# Reading the interface of a nitroreductase minibinder

The starting design is a 68-residue minibinder that lays its first helix across two helical stretches of its target, a nitroreductase.

Target sequence: MDVYNAVASRRSVRAFTDRRVERSILLRVLTAASRAPSGGNLQPWHVYVLCGDRLSELKERIALRVASGDPGDALEVDAYPAKLESPYRERLADFGQRRYGALGINHDDQVARALVRTGNWECFGASTALFCYLDRDMPPPQWGDAGMYLQTVMLLLRSEGVDSCPQIAWAEYHRTVAQVISPPPQRILYCGMSIGYTDLASPHPKMPRAQLSETVTFLE

Starting binder: LPYLPFVLATFIRLRSHGQRPTYRRVGNNLIVYDSDGREAMVFSDDDTDPDELYERFMEMVEEWRRRR

A model of the two together, with the target as the first chain:
Amino acid sequence: MDVYNAVASRRSVRAFTDRRVERSILLRVLTAASRAPSGGNLQPWHVYVLCGDRLSELKERIALRVASGDPGDALEVDAYPAKLESPYRERLADFGQRRYGALGINHDDQVARALVRTGNWECFGASTALFCYLDRDMPPPQWGDAGMYLQTVMLLLRSEGVDSCPQIAWAEYHRTVAQVISPPPQRILYCGMSIGYTDLASPHPKMPRAQLSETVTFLE
Amino acid sequence: LPYLPFVLATFIRLRSHGQRPTYRRVGNNLIVYDSDGREAMVFSDDDTDPDELYERFMEMVEEWRRRR
Repeated sequence: MDVYNAVASRRSVRAFTDRRVERSILLRVLTAASRAPSGGNLQPWHVYVLCGDRLSELKERIALRVASGDPGDALEVDAYPAKLESPYRERLADFGQRRYGALGINHDDQVARALVRTGNWECFGASTALFCYLDRDMPPPQWGDAGMYLQTVMLLLRSEGVDSCPQIAWAEYHRTVAQVISPPPQRILYCGMSIGYTDLASPHPKMPRAQLSETVTFLE
Repeated sequence: LPYLPFVLATFIRLRSHGQRPTYRRVGNNLIVYDSDGREAMVFSDDDTDPDELYERFMEMVEEWRRRR
């Protein structure tokens, strides 16, 4: 698969089959993704891959916290600005409208909307999850480096016929993730990623992109 | 809804055991069904005591452990 086809076909999949991803595929992808650039070649990403019983343990711990009425953990890093303004506010609203609309879920159906959100903790049915950490003292450029690594992984997965969904939402339960993974204490969770095969029986709405002129300016 | 966290947790637990739960509203009740169509949990709109809800949820969890 050429790079343009990988980019065009990569989307955040939120319904997976239970088909397992072979270890050899994950090894090829994660090895090749190490060619991602980083400032000073620091390679600041620390990746943990969970499947099988370790992933099941994580899901069970989350379920118990949810049942206790636990709102999750205080975020270690803000996911969004305190006030989300235009054009980002409208883009987020449009995203939600497309996602819930494709599922046939009304805006006033509080239970159905909440159940959609809990899909994050089930990895949307995927058999494999990846969790990316950084050392806490890494400044924004190294967080960008980790983002480039994860995008490289997602594109390489497409070349193997595998799909993914990056998930910042795991930060809401970062203590529970840490209980299962036991990362060194200086590391902070950046995000998770569900990895698997798309469930074609589920709807997968297409997300629009802004006009190029909204995000790119040529200066001569 | 005071019982919403328990609806969510019930779905997570049942799905983790390979179930495909559903739910329906029947009058003032929200009923969660397991894959066999059995009532896994029943919540009333009058159920506002979180301790009672938690106890009922833990009873369901223990019942599912016995089945496995």

Binder L4, L8 and F11 face the target stretch from Q110 to T118, binder F6 and A9 lie against target A67, and binder I12 bridges the two stretches. Two strands and a second helix add support.

All structures and outcomes here are computed, and none has been tested by experiment. Each trial mutates the current lead, the best design so far.

## Trial 1: A9R

Q: Binder A9, in the first helix, rests against target V66 and A67. What does A9R do to the interaction?

A: It is predicted to loosen it greatly, leaving no reliable binding arrangement. Arginine probably cannot fit where a methyl group sits.

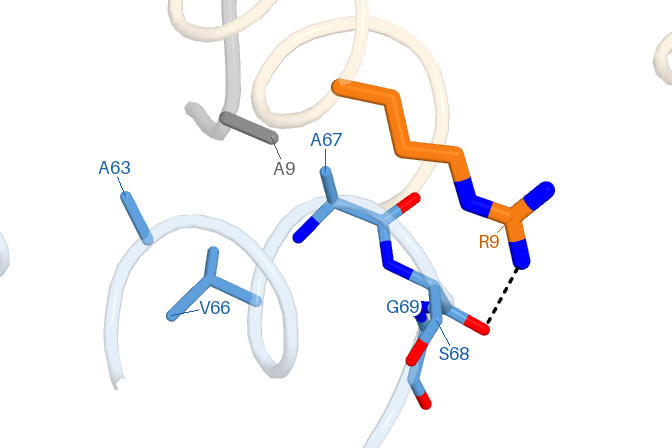
A9R near target V66 and A67, with the old side chain gray, the new one orange and target residues blue. Each close-up shows one of several predicted models, with close polar atoms joined by dashes; the discussion ignores those that don't recur across predictions.

## Trial 2: L4K

Q: Binder L4, early in that helix, touches target Q110, V111 and A114. How should L4K compare with the current lead?

A: Binding is expected to suffer, and the binder cannot be placed with confidence. A charge likely suits this mostly nonpolar patch poorly.

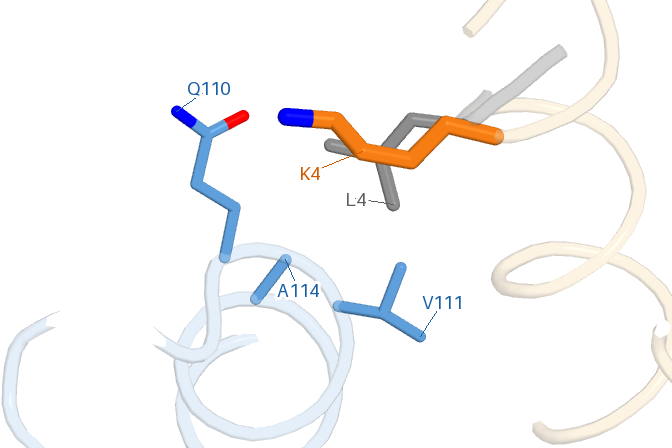
L4K beside target Q110, V111 and A114.

## Trial 3: P5R

Q: Binder P5 only grazes target V66, A67 and G69. Is P5R favourable or unfavourable?

A: Strongly favourable in the prediction, and it becomes the current lead. R5 lies against target V66, S68 and G69 and hydrogen-bonds to the A67 backbone. Arginine may suit the exposed carbonyls where this target helix ends; removing proline may also help.

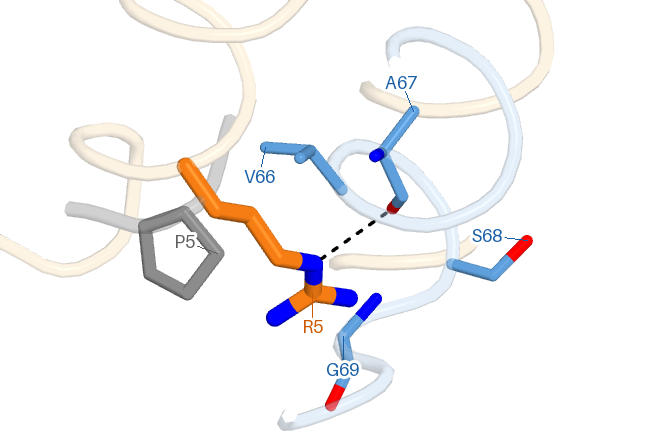
P5R with target V66 through G69.

## Trial 4: A9I and R20K

Q: Binder A9 meets target A63, V66 and A67, while binder loop residue R20 bonds to the target's F16 backbone and pairs with D199. What do A9I and R20K do?

A: They loosen the modelled interaction sharply, and no dependable pose emerges. Crowding at position 9 would fit A9R, but neither mutation is isolated.

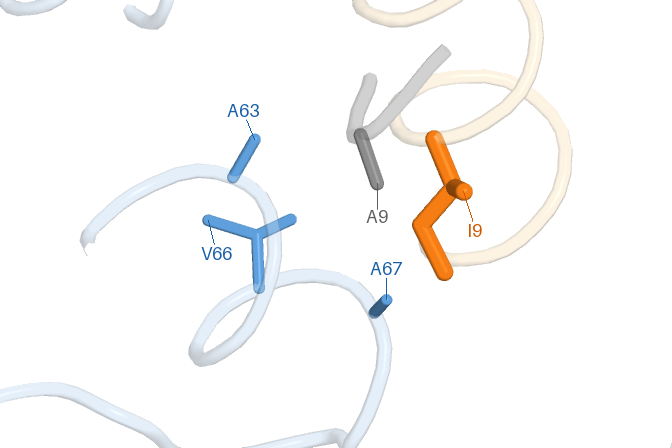
A9I against target A63, V66 and A67.

## Trial 5: S16A

Q: Binder S16, late in the first helix, touches target S56 and K59, and its backbone hydrogen-bonds to S56. What should we expect from S16A?

A: Predicted binding improves, so it is kept. Those contacts persist, and binder H17 gains a hydrogen bond to target E60. The local contacts alone do not explain the gain.

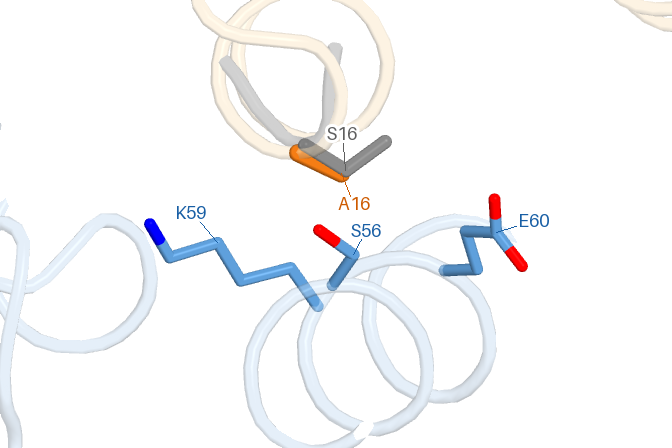
S16A near target S56, K59 and E60.

## Trial 6: R15F

Q: Binder R15 forms a salt bridge with target E122. Does R15F help or hurt?

A: It helps computed binding and joins the current lead. F15 covers target E122 and G125, while binder I12 reaches target W121 and binder R20 trades target D199 for T17 and the G125 backbone. Broad ring contact apparently outweighs the charge pairs.

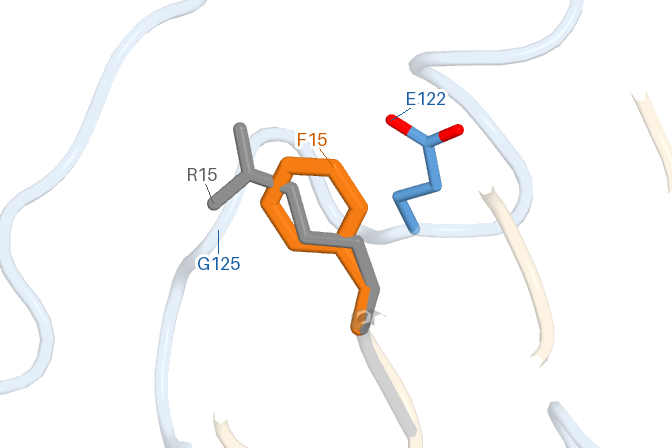
R15F beside target E122 and G125.

## Trial 7: I12Y

Q: Binder I12 nestles among target K59, A63, T118, W121 and E122. What does I12Y do to the interaction?

A: It is predicted to loosen it. Y12 hydrogen-bonds to target T118, but the binder shifts and its R5 loses the bond to target A67. The ring is probably too bulky.

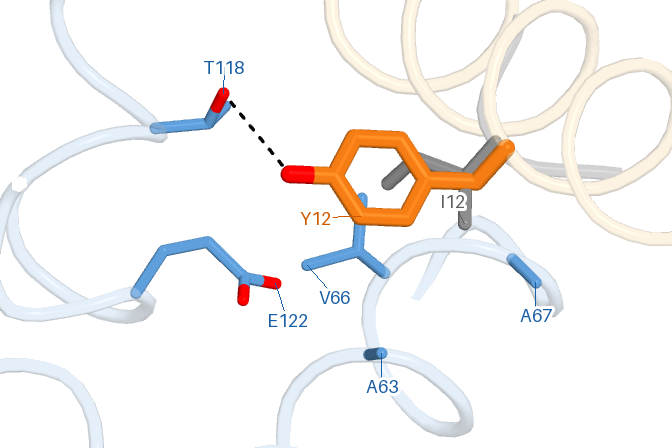
I12Y near target A63, V66 and T118, with the old binder laid onto the new pose.

## Trial 8: F15Y

Q: Binder F15 lies over target E122 and G125. How should F15Y compare?

A: Expected binding is comparable, so F15 stays. Tyrosine keeps the same partners, suggesting its hydroxyl adds little.

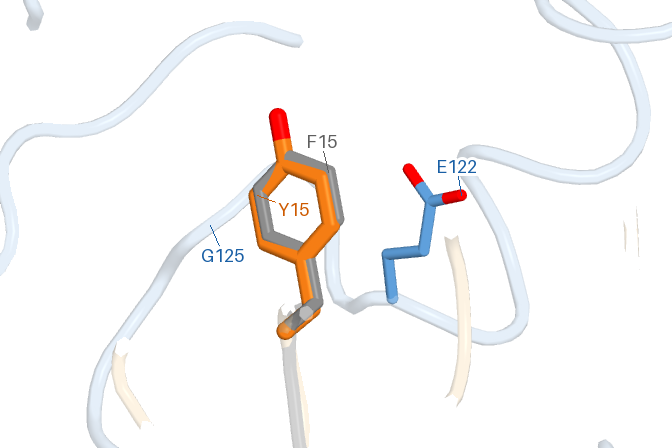
F15Y with target E122 and G125.

## Trial 9: F15L

Q: Is F15L, which replaces that same ring over target E122 and G125, favourable?

A: It is highly unfavourable in the model. L15 retains target E122 but misses G125, and binder I12 loses target W121. Hydrophobicity alone seems insufficient without the ring's reach.

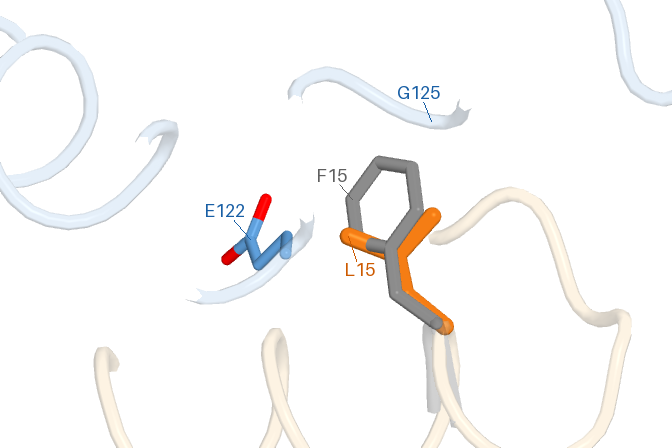
F15L near target E122 and G125.

## Trial 10: E55R

Q: Binder E55, in the second helix, makes no lasting target contact. What does E55R do?

A: Nothing notable; the predicted interaction holds, and E55 stays. Arginine finds no steady partner either, which likely explains the indifference to charge.

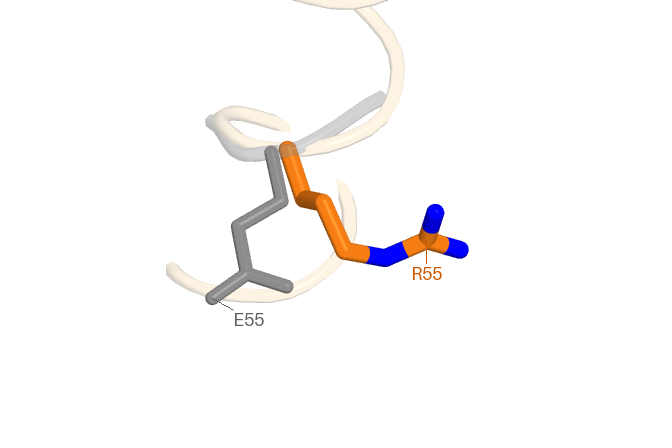
E55R, with no target residue close enough to draw.

## Trial 11: L4I and Y23F

Q: Binder L4 touches target V111 and A114, and binder Y23, on the first strand, touches target V111 and L115. What should we expect from L4I with Y23F?

A: Predicted binding is impaired. F23 adds target A112, but I4 exchanges both its partners for Q110. That lost nonpolar contact may be responsible, though the pair cannot be disentangled.

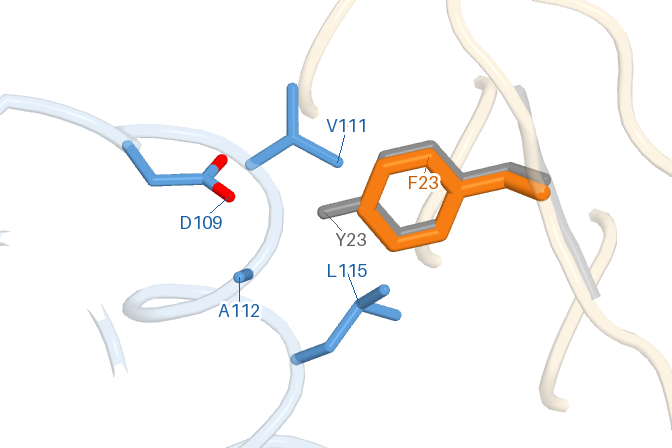
Y23F beside target V111, A112 and L115.

## Trial 12: F11Q

Q: Binder F11 leans on target L115. Is F11Q favourable or unfavourable?

A: Very unfavourable, by prediction, although Q11 hydrogen-bonds to target E122 and the L115 backbone. These bonds probably cannot repay the cost of shedding water and losing the ring.

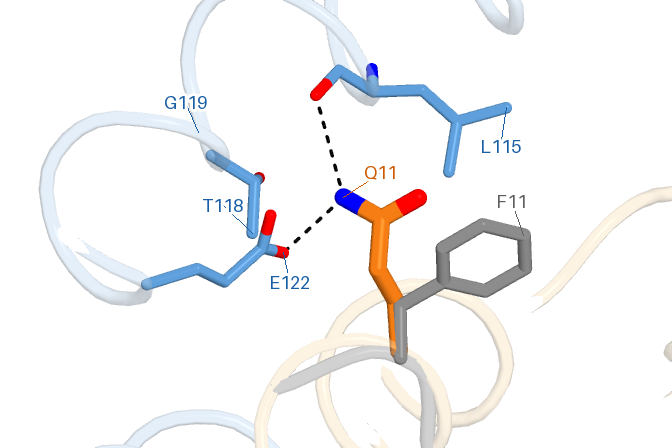
F11Q with target L115, T118 and E122.

## Trial 13: F11N and A16G

Q: Binder F11 contacts target L115, and binder A16 meets target S56 and K59. What do F11N and A16G do together?

A: They greatly loosen the modelled interaction. The binder shifts, N11 merely brushes target E122, and G16 has no stable partner. Ring loss and glycine's helix-weakening flexibility could both contribute.

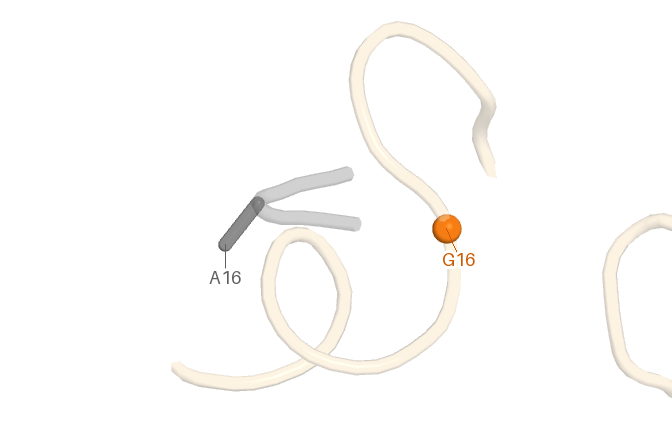
A16G, with the old binder laid onto the new pose and no target residue close enough to draw.

## Trial 14: I12S

Q: Binder I12 spans from target K59 and A63 to T118, W121 and E122. How should I12S compare?

A: Binding is expected to be far weaker, with no trustworthy placement. Serine is likely too small and polar to fill this space.

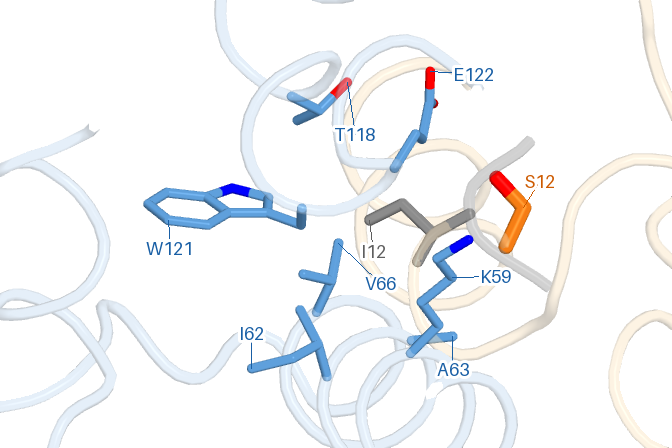
I12S laid onto the earlier design's pose, among target K59, A63, T118 and W121.

## Trial 15: F11Y

Q: Binder F11 presents its ring to target L115. Does F11Y help or hurt?

A: Neither; the prediction is neutral, and F11 stays. Y11 still meets L115, suggesting that the ring is what counts.

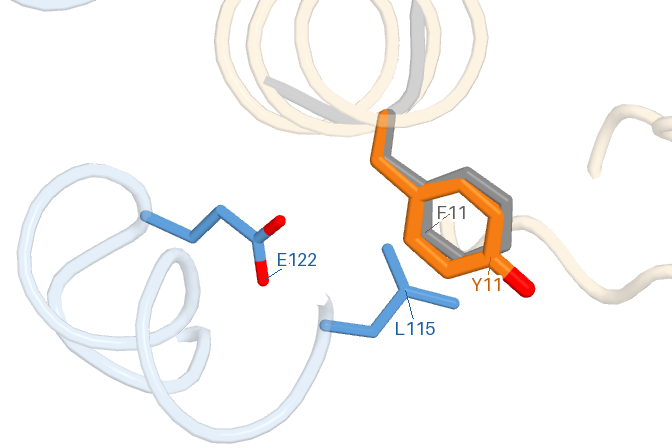
F11Y near target L115 and E122.

## Trial 16: R13F and R38E

Q: Binder R13, in the first helix, forms a salt bridge with target E60; binder loop residue R38 has no steady target partner. What do R13F and R38E do?

A: They tighten the predicted interaction, and both are kept. F13 rests against E60, which now pairs with binder R65. E38 stays unengaged but alters overall charge, so neither mutation earns sole credit.

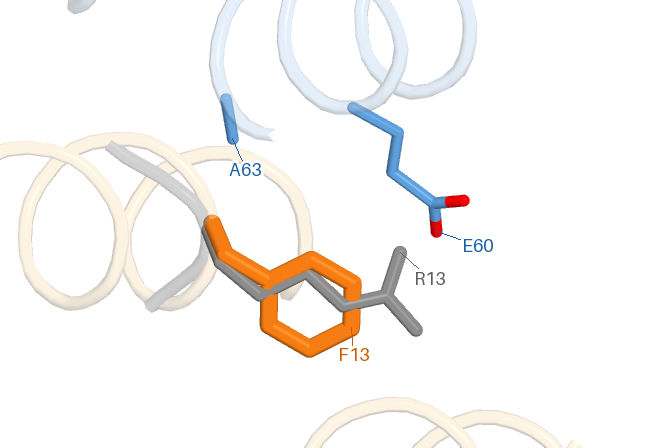
R13F beside target E60 and A63.

## Trial 17: A16S and H17V

Q: Binder A16 touches target S56, K59 and E60, and binder H17 hydrogen-bonds to E60. What should we expect from A16S with H17V?

A: Predicted binding is comparable, so the current lead stands. S16 keeps alanine's contacts while V17 disengages. The histidine bond appears dispensable here, although the mutations could offset each other.

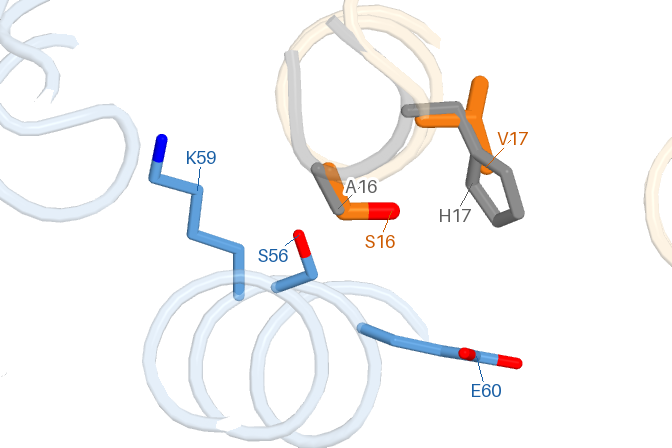
A16S and H17V with target S56, K59 and E60.

## Trial 18: M58F

Q: Binder M58, in the second helix, touches target L64. Is M58F favourable?

A: It looks neutral in the model and is not adopted. F58 also meets L64, so either nonpolar side chain seems adequate.

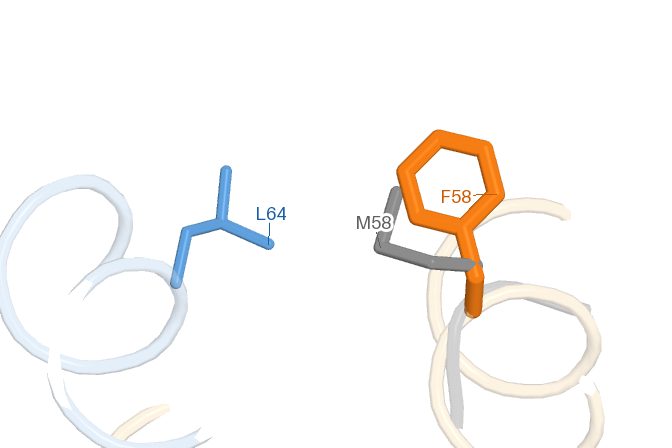
M58F beside target L64.

## What this target wants

The best design carries P5R, R13F, R15F, S16A and R38E. Its interface is confidently modelled, and its predicted binding is far better than the starting design's.

Final binder: LPYLRFVLATFIFLFAHGQRPTYRRVGNNLIVYDSDGEEAMVFSDDDTDPDELYERFMEMVEEWRRRR

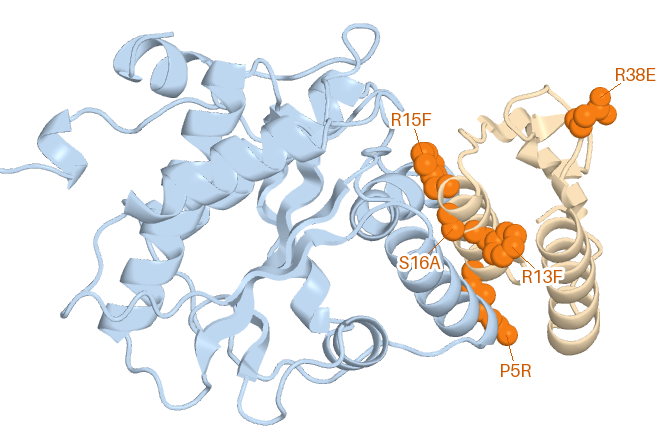
The final complex, with the target pale blue, the binder pale orange and the mutated side chains as orange spheres.

The predictions favour a binder whose first helix carries a closely fitted, mostly nonpolar face. They prefer small alanine at position 9 against target V66 and A67, and isoleucine at 12 between the target helices. Leucine at 4 is the safest choice tried against target V111 and A114. Aromatic rings suit binder position 11, against target L115, and position 15, over target E122 and G125.

Around that face, they favour binder R5 reaching the target's A67 backbone, and the pair of binder F13 and E38. Alanine is preferred at binder position 16, though serine is tolerated alongside V17. Binder positions 55 and 58 accept the alternatives tried.

The predictions discourage bulk at binder position 9, lysine at 4, a large ring or small polar residue at 12, and loss of the rings at 11 and 15. On this surface, a new hydrogen bond does not appear to make up for a poorer fit.